Substitutions in a minibinder against a carrier domain protein

The target was a carrier domain-containing protein from an unclassified Candidatus Omnitrophota bacterium, and the sequence used may be just one domain of it.

Target sequence: MNREKILTVIMDFLEKRGKLPEDKKKIFSYRYLETGHIDSFGMIQLIMSLEDEFGIELQPEHLENLEGLSTVGGLVDLVETRVKAKR

Its binding site was a largely helical, hydrophobic surface formed by F41, M43, I44, I47, M48, L58, P60, L63 and L66. Alongside lay the polar S40 and Q59 and the acidic D39, E51, D52, E57 and E64.

Starting minibinder, 92 residues: MSEEEREAAQMRAFIRSPRFQKLKREFEELVKEVKAGDEEARRLVEEIEREMADFIRRAERGDFKDAFEFLYGFLQIQYKVRLLERIVEERQ

The two are predicted to dock like this:
Amino acid sequence: MNREKILTVIMDFLEKRGKLPEDKKKIFSYRYLETGHIDSFGMIQLIMSLEDEFGIELQPEHLENLEGLSTVGGLVDLVETRVKAKR
Amino acid sequence: MSEEEREAAQMRAFIRSPRFQKLKREFEELVKEVKAGDEEARRLVEEIEREMADFIRRAERGDFKDAFEFLYGFLQIQYKVRLLERIVEERQ
Repeated sequence: MNREKILTVIMDFLEKRGKLPEDKKKIFSYRYLETGHIDSFGMIQLIMSLEDEFGIELQPEHLENLEGLSTVGGLVDLVETRVKAKR
Repeated sequence: MSEEEREAAQMRAFIRSPRFQKLKREFEELVKEVKAGDEEARRLVEEIEREMADFIRRAERGDFKDAFEFLYGFLQIQYKVRLLERIVEERQ
């Protein structure tokens, strides 16, 4: 799976709703909820968009790691894991 | 509009969204495929019906503590609909 494509989709979503960090090295650790970039429901919309784009469905158990989901990098990792599992 | 009111409006919009309506339609189509004597599948249908009705009612009333509880509830229903789908496919 192409992690770059997953990251691009996430960044496009966030850019439409606020400024991303100028330093791209900081993008993976970026906390898009804590900074107020999007609200909690904005995160739900982001997750639904990723599910639609990559043809995946999250399970309830994936919400048990809320800390990991709160960064761009954590979301990339989750989507990549789910895409690999659906094969 | 307060943050609470905005979230409640978004939850109400979600249950009317194409994404939720698609899942609801998938469930309704699966129910038509359930065999009359299949007790396991029929129990799951009743469980999904109750949970979906409760989820919709809570969303309309703003009865979720936060967006994560809301998302968890949706994912549980989705999981059970996929489980029903698997059962129906195995019996065909």

The binder's fourth helix made most of the contacts, with help from the first and second. All structures and outcomes here were computed, and none was measured. Every substitution was made in the binder, and each variant was built from and compared with the best design so far.

The first round combined A67F and F68I, and the variant ranked far lower. In the starting design, A67 sat against the target's S40 and F41, and F68 against its M43 and L66. The variant could not be docked reliably. A bulky ring at 67 may have crowded the surface, or isoleucine may have filled the space at 68 poorly.

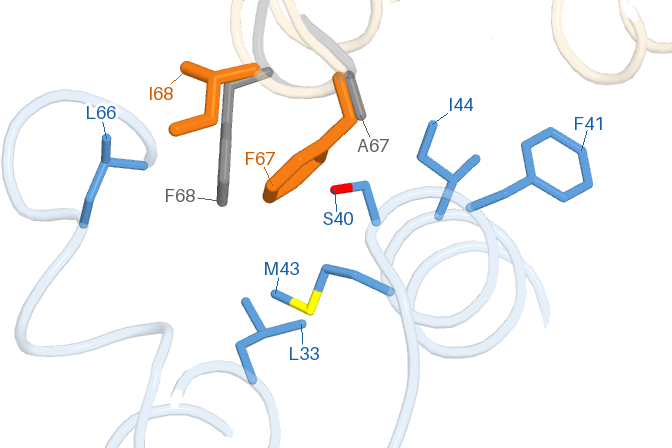
A67F and F68I near target S40, F41, M43 and L66, with old side chains gray, new ones orange and target residues blue. Throughout, dashed lines are the polar contacts of just the one model drawn; some don't hold up in repeat predictions, and the text doesn't count them.

Next came R19K, A67M and F70L, which together ranked higher. K19 kept the salt bridges to the target's E51 and D52. The long, flexible M67 reached target I44 as well as S40 and F41, while L70 gave up the old contact with F41. Added hydrophobic packing at 67 is a plausible cause, though no substitution was tested alone. All three were carried forward.

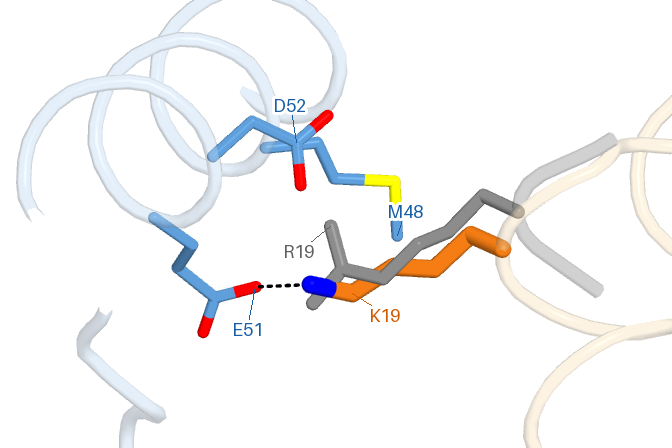
R19K beside target M48, E51 and D52.

F68Y with Q76E was predicted to be harmful. Y68 still met the target's S40, M43 and L66 but lost a contact with L33, and E76 lay on target P60 as glutamine had. Burying a hydroxyl among nonpolar side chains may have been costly, as may adding negative charge near an acidic surface.

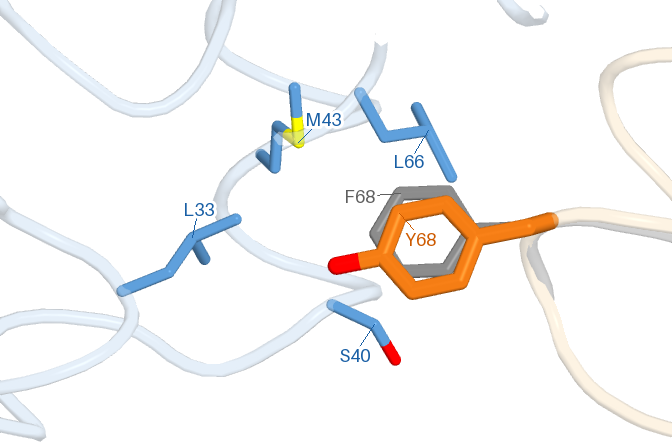
F68Y among target L33, S40, M43 and L66.

With K19G, Q78H and R82Q, the design ranked far lower. K19 had paired with the target's E51 and D52, while Q78 and R82 both met its E57. The model found no dependable arrangement for the new complex. Removing both positive charges probably hurt, and glycine may also have loosened the second helix.

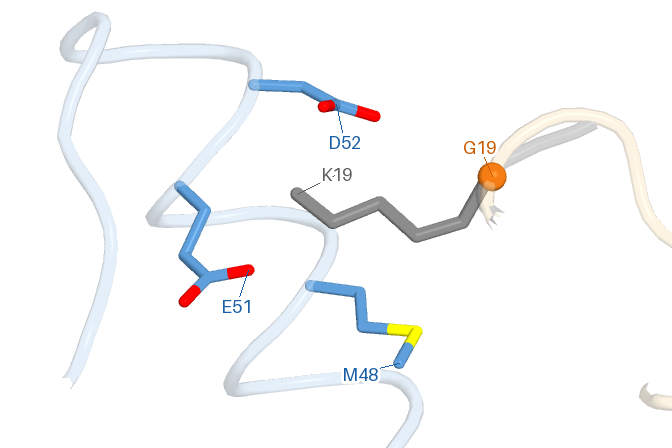
K19G, overlaid on the earlier design's pose, with target M48, E51 and D52.

The pair F68N and L71F was predicted to be very harmful. F68 had covered the target's M43 and L66, and L71 its I44 and L63, but the variant's placement was too uncertain to trace contacts. A small, polar asparagine would be a poor match for that greasy patch, although the larger ring at 71 may have contributed.

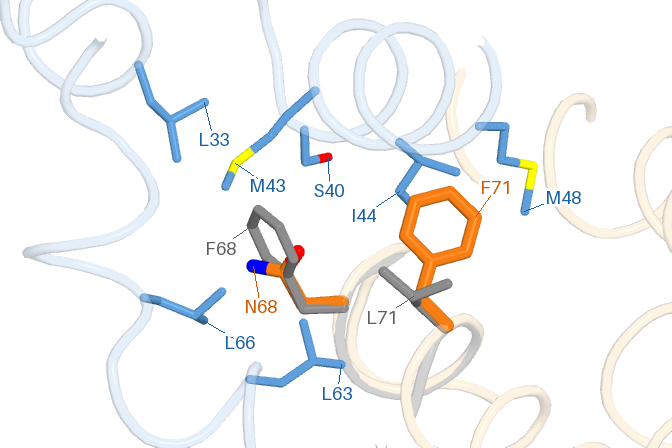
F68N and L71F, overlaid on the earlier design's pose, near target M43, I44, L63 and L66.

Q10F and M67L left the ranking about level and were not kept. In the first helix, F10 added target I44 to glutamine's contact with F41. L67 touched the same residues as methionine, so the broader nonpolar coverage brought no clear net gain. F68 also lost target L33, suggesting that this contact was dispensable.

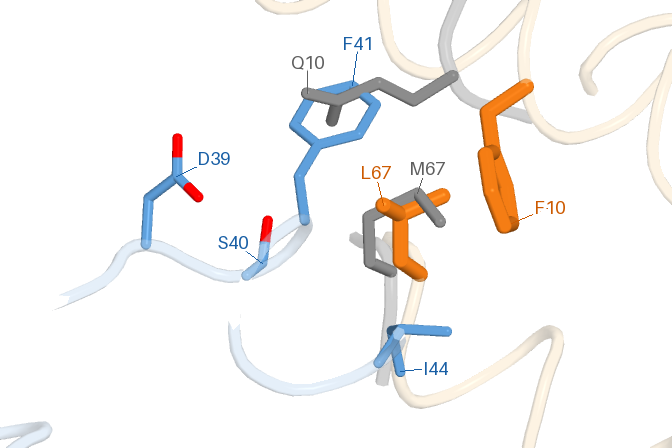
M67L and Q10F near target D39, S40, F41 and I44.

A variant carrying R6P and F68Y ranked far lower. R6 had only grazed the target's D39, and proline made no lasting contact, while Y68 sat as it had before. A second setback with tyrosine cast more suspicion on its hydroxyl. Proline, which lacks a backbone hydrogen bond donor, may have added to the cost by disturbing the first helix.

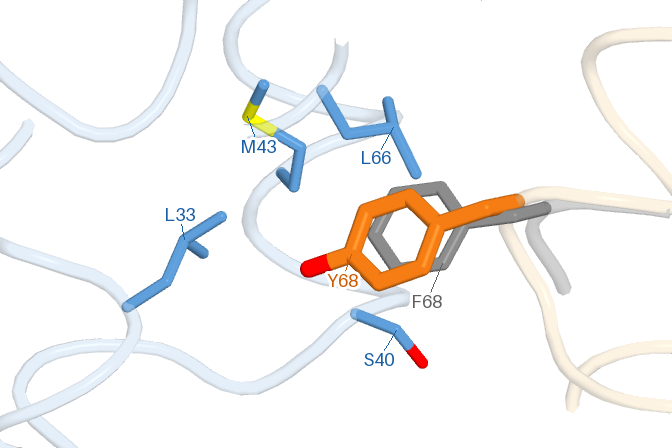
F68Y beside target L33, S40, M43 and L66.

The next round paired Q10F with Q78R and was predicted to be helpful. F10 again covered the target's F41 and I44. Where glutamine had simply rested against target E57, R78 formed salt bridges to E51 and E57 and a hydrogen bond to the backbone of L58. Binder Y72 also gained a hydrogen bond to target E64. Arginine's long reach and charged tip suit this acidic edge, making it the likelier contributor, though it was not isolated. Both substitutions joined the best design so far.

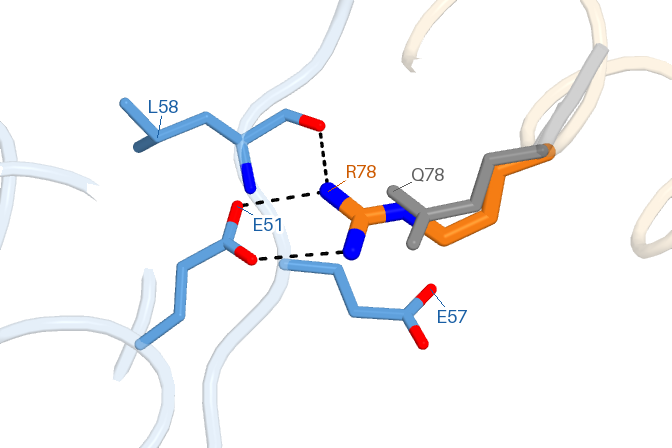
Q78R with target E51, E57 and L58.

L71F plus R78L ranked lower. F71 added target M48 to leucine's contacts with I44, I47 and L63. L78 still leaned on target E57 but could form neither the salt bridges nor the hydrogen bond, and binder K19 lost its bridge to D52. These polar losses probably outweighed any benefit from the ring.

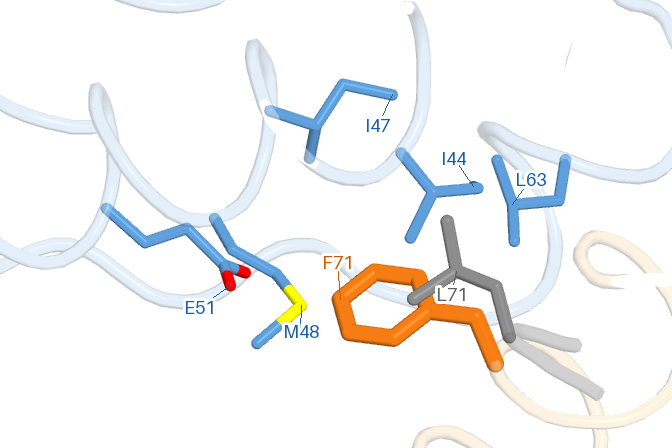
L71F amid target I44, I47, M48, E51 and L63.

M67L and Y79H were predicted to be harmless, without earning a place in the design. L67 held the target's S40 and F41 but no longer reached I44. H79 stayed on target P60 and added a hydrogen bond to Q59. Either these differences mattered little or they canceled out.

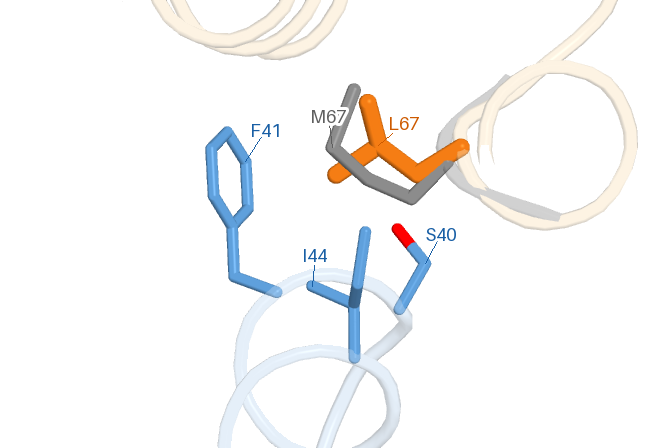
M67L next to target S40, F41 and I44.

Combining F68I, Y72F and L75G sent the design far down the ranking. I68 kept only target L66, losing S40 and M43. F72 retained its packing but had no hydroxyl to offer target E64. L75 had spanned the target's L58, Q59, P60 and L63, whereas glycine scarcely reached P60. The likely result was a hollowed-out hydrophobic center on a less stable helix.

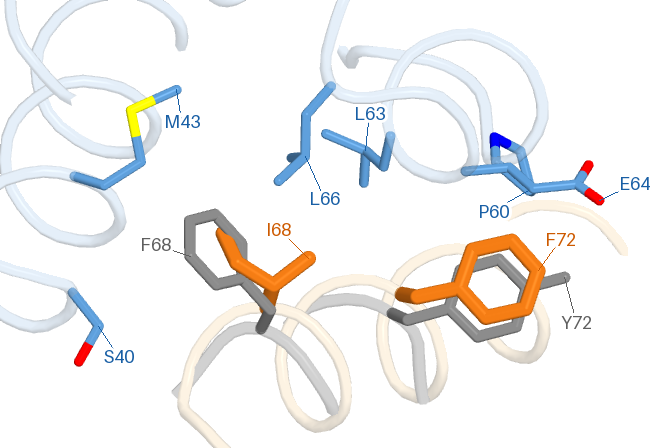
F68I and Y72F with target S40, M43, P60, L63, E64 and L66.

For F14M, L71W and Y72M, the predicted effect was harmful. M14 settled against target M48, which phenylalanine had only brushed, and W71 extended to the target's M43 and L58. However, M72 lost target E64, and binder E7 lost a hydrogen bond to S40. Those losses or crowding by tryptophan could explain the result; touching more residues need not mean fitting better.

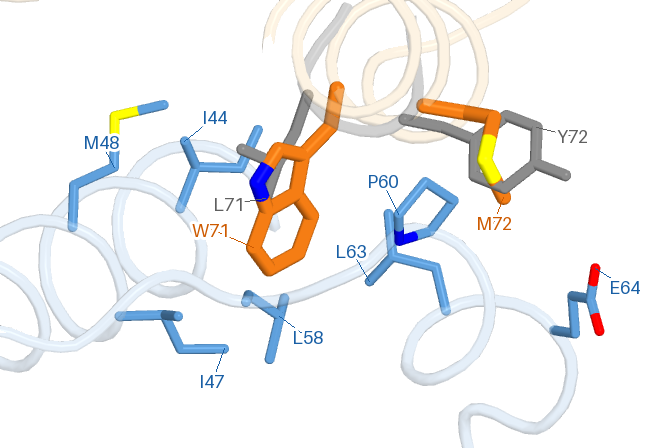
L71W and Y72M near target I44, I47, L58, P60, L63 and E64.

L70F together with R78Y ranked far lower, and the binder's position could not be predicted with confidence. L70 had made only glancing contact with target I44, whereas R78 had bridged E51 and E57. Since the starting design had accommodated F70, a bulky, uncharged tyrosine at 78 was the stronger suspect.

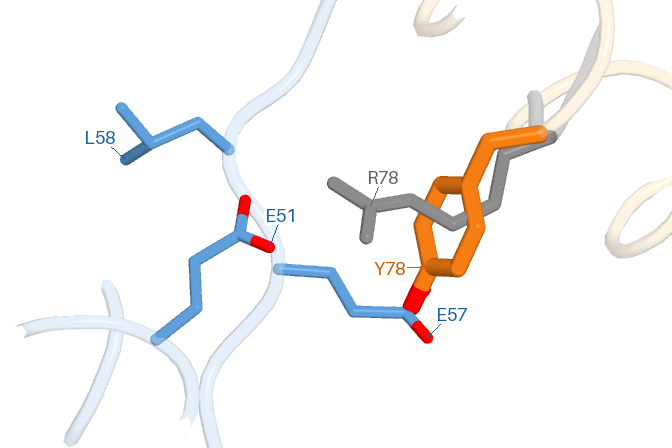
R78Y, overlaid on the earlier design's pose, with target E51, E57 and L58.

K19R, E49R and M67P ranked about the same as the best design so far, which was retained. R19 preserved both salt bridges and added a hydrogen bond to the backbone of target M48. Position 49, in the third helix, stayed out of the interface. P67 lost target I44 but kept S40 and F41, and was perhaps tolerated because proline fits near the start of a helix.

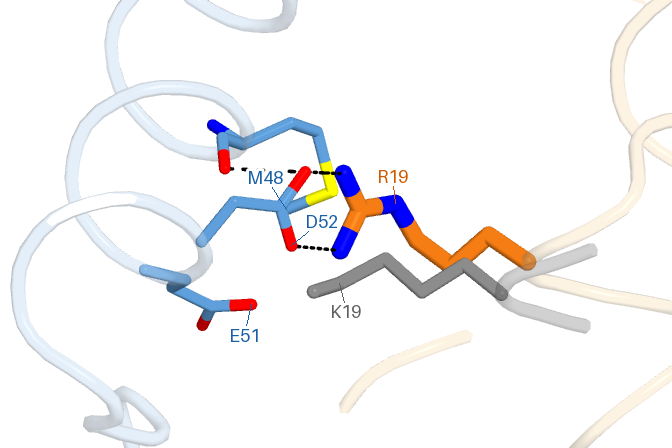
K19R facing target M48, E51 and D52.

The set F10H, K19R and K32E was predicted to be harmless and was not adopted. H10 kept target F41 while letting go of I44, and neither side chain at 32 engaged the target. R19 again bridged to the target's E51 and D52, suggesting that either basic residue could serve there.

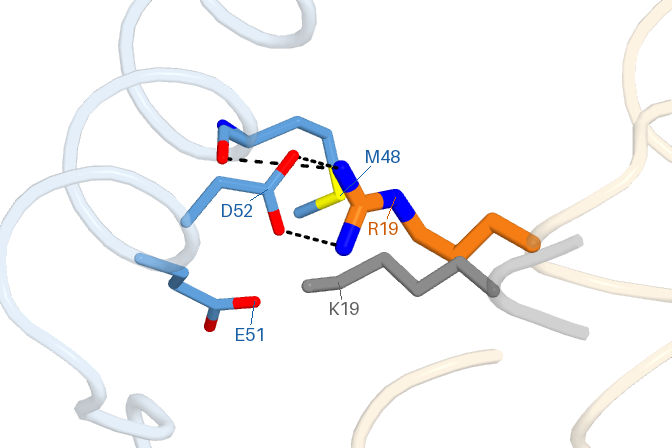
K19R alongside target M48, E51 and D52.

K19F, Y72F and R82M proved very harmful in the prediction, leaving no trustworthy model of the complex. They removed the groups that had formed salt bridges to the target's E51, D52 and E57 and a hydrogen bond to its E64. Nonpolar replacements presumably could not satisfy these acids, though the cost of each is unknown.

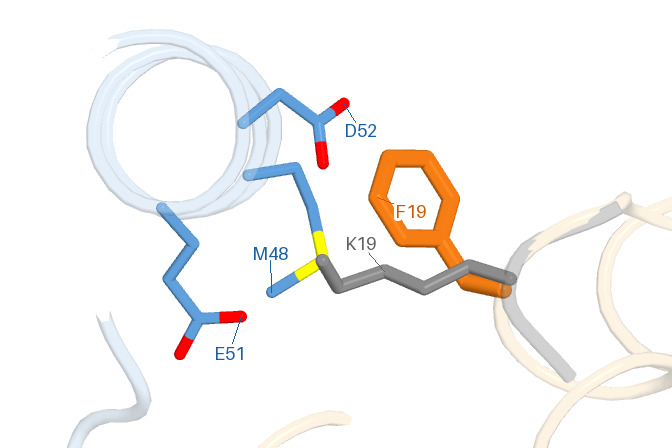
K19F, overlaid on the earlier design's pose, near target M48, E51 and D52.

With F10Q, L70F and Q76E, the ranking barely moved, and the substitutions were not kept. Q10 touched target F41 but not I44, F70 made no persistent contact, and E76 remained on P60. This tolerance pointed to Q78R, F68Y and R78Y as the likelier drivers of the earlier results for their respective pairs.

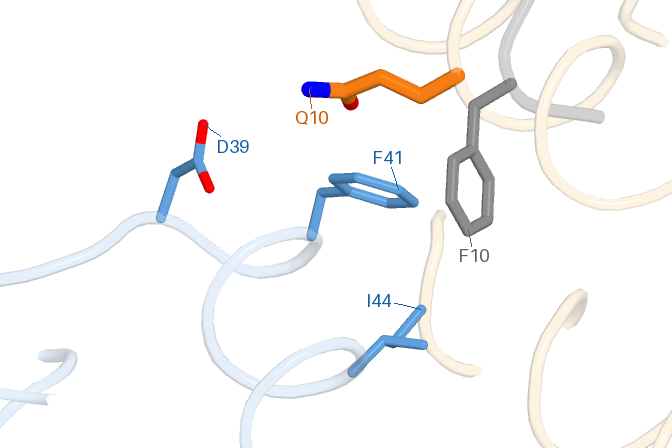
F10Q near target D39, F41 and I44.

The best design overall carried Q10F, R19K, A67M, F70L and Q78R. It ranked far higher than the start, and its interface was predicted with confidence.

Final sequence: MSEEEREAAFMRAFIRSPKFQKLKREFEELVKEVKAGDEEARRLVEEIEREMADFIRRAERGDFKDMFELLYGFLQIRYKVRLLERIVEERQ

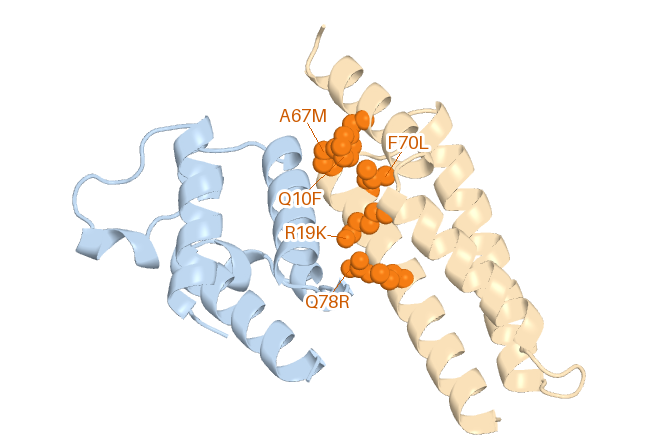
The whole final complex, with the target pale blue, the binder pale orange and side chains that differ from the start as orange spheres.

Against this target, the predictions favor a hydrophobic helix face flanked by positive charges. At the center, they favor binder F68 on the target's M43 and L66, L71 on its I44, I47 and L63, and L75 on its L58, P60 and L63. Around that core, they favor lysine or arginine at 19 for target E51 and D52, arginine at 78 for E51 and E57, and probably R82 for E57 and Y72 for E64. Position 67 accepted methionine, leucine or proline against target S40 and F41, and positions 10, 70, 76 and 79 also appeared forgiving. Although substitutions were always tested in groups, the predictions argue against replacing F68, putting larger rings at 71 or glycine at 75, and removing the positive charges that face the target's acidic edge.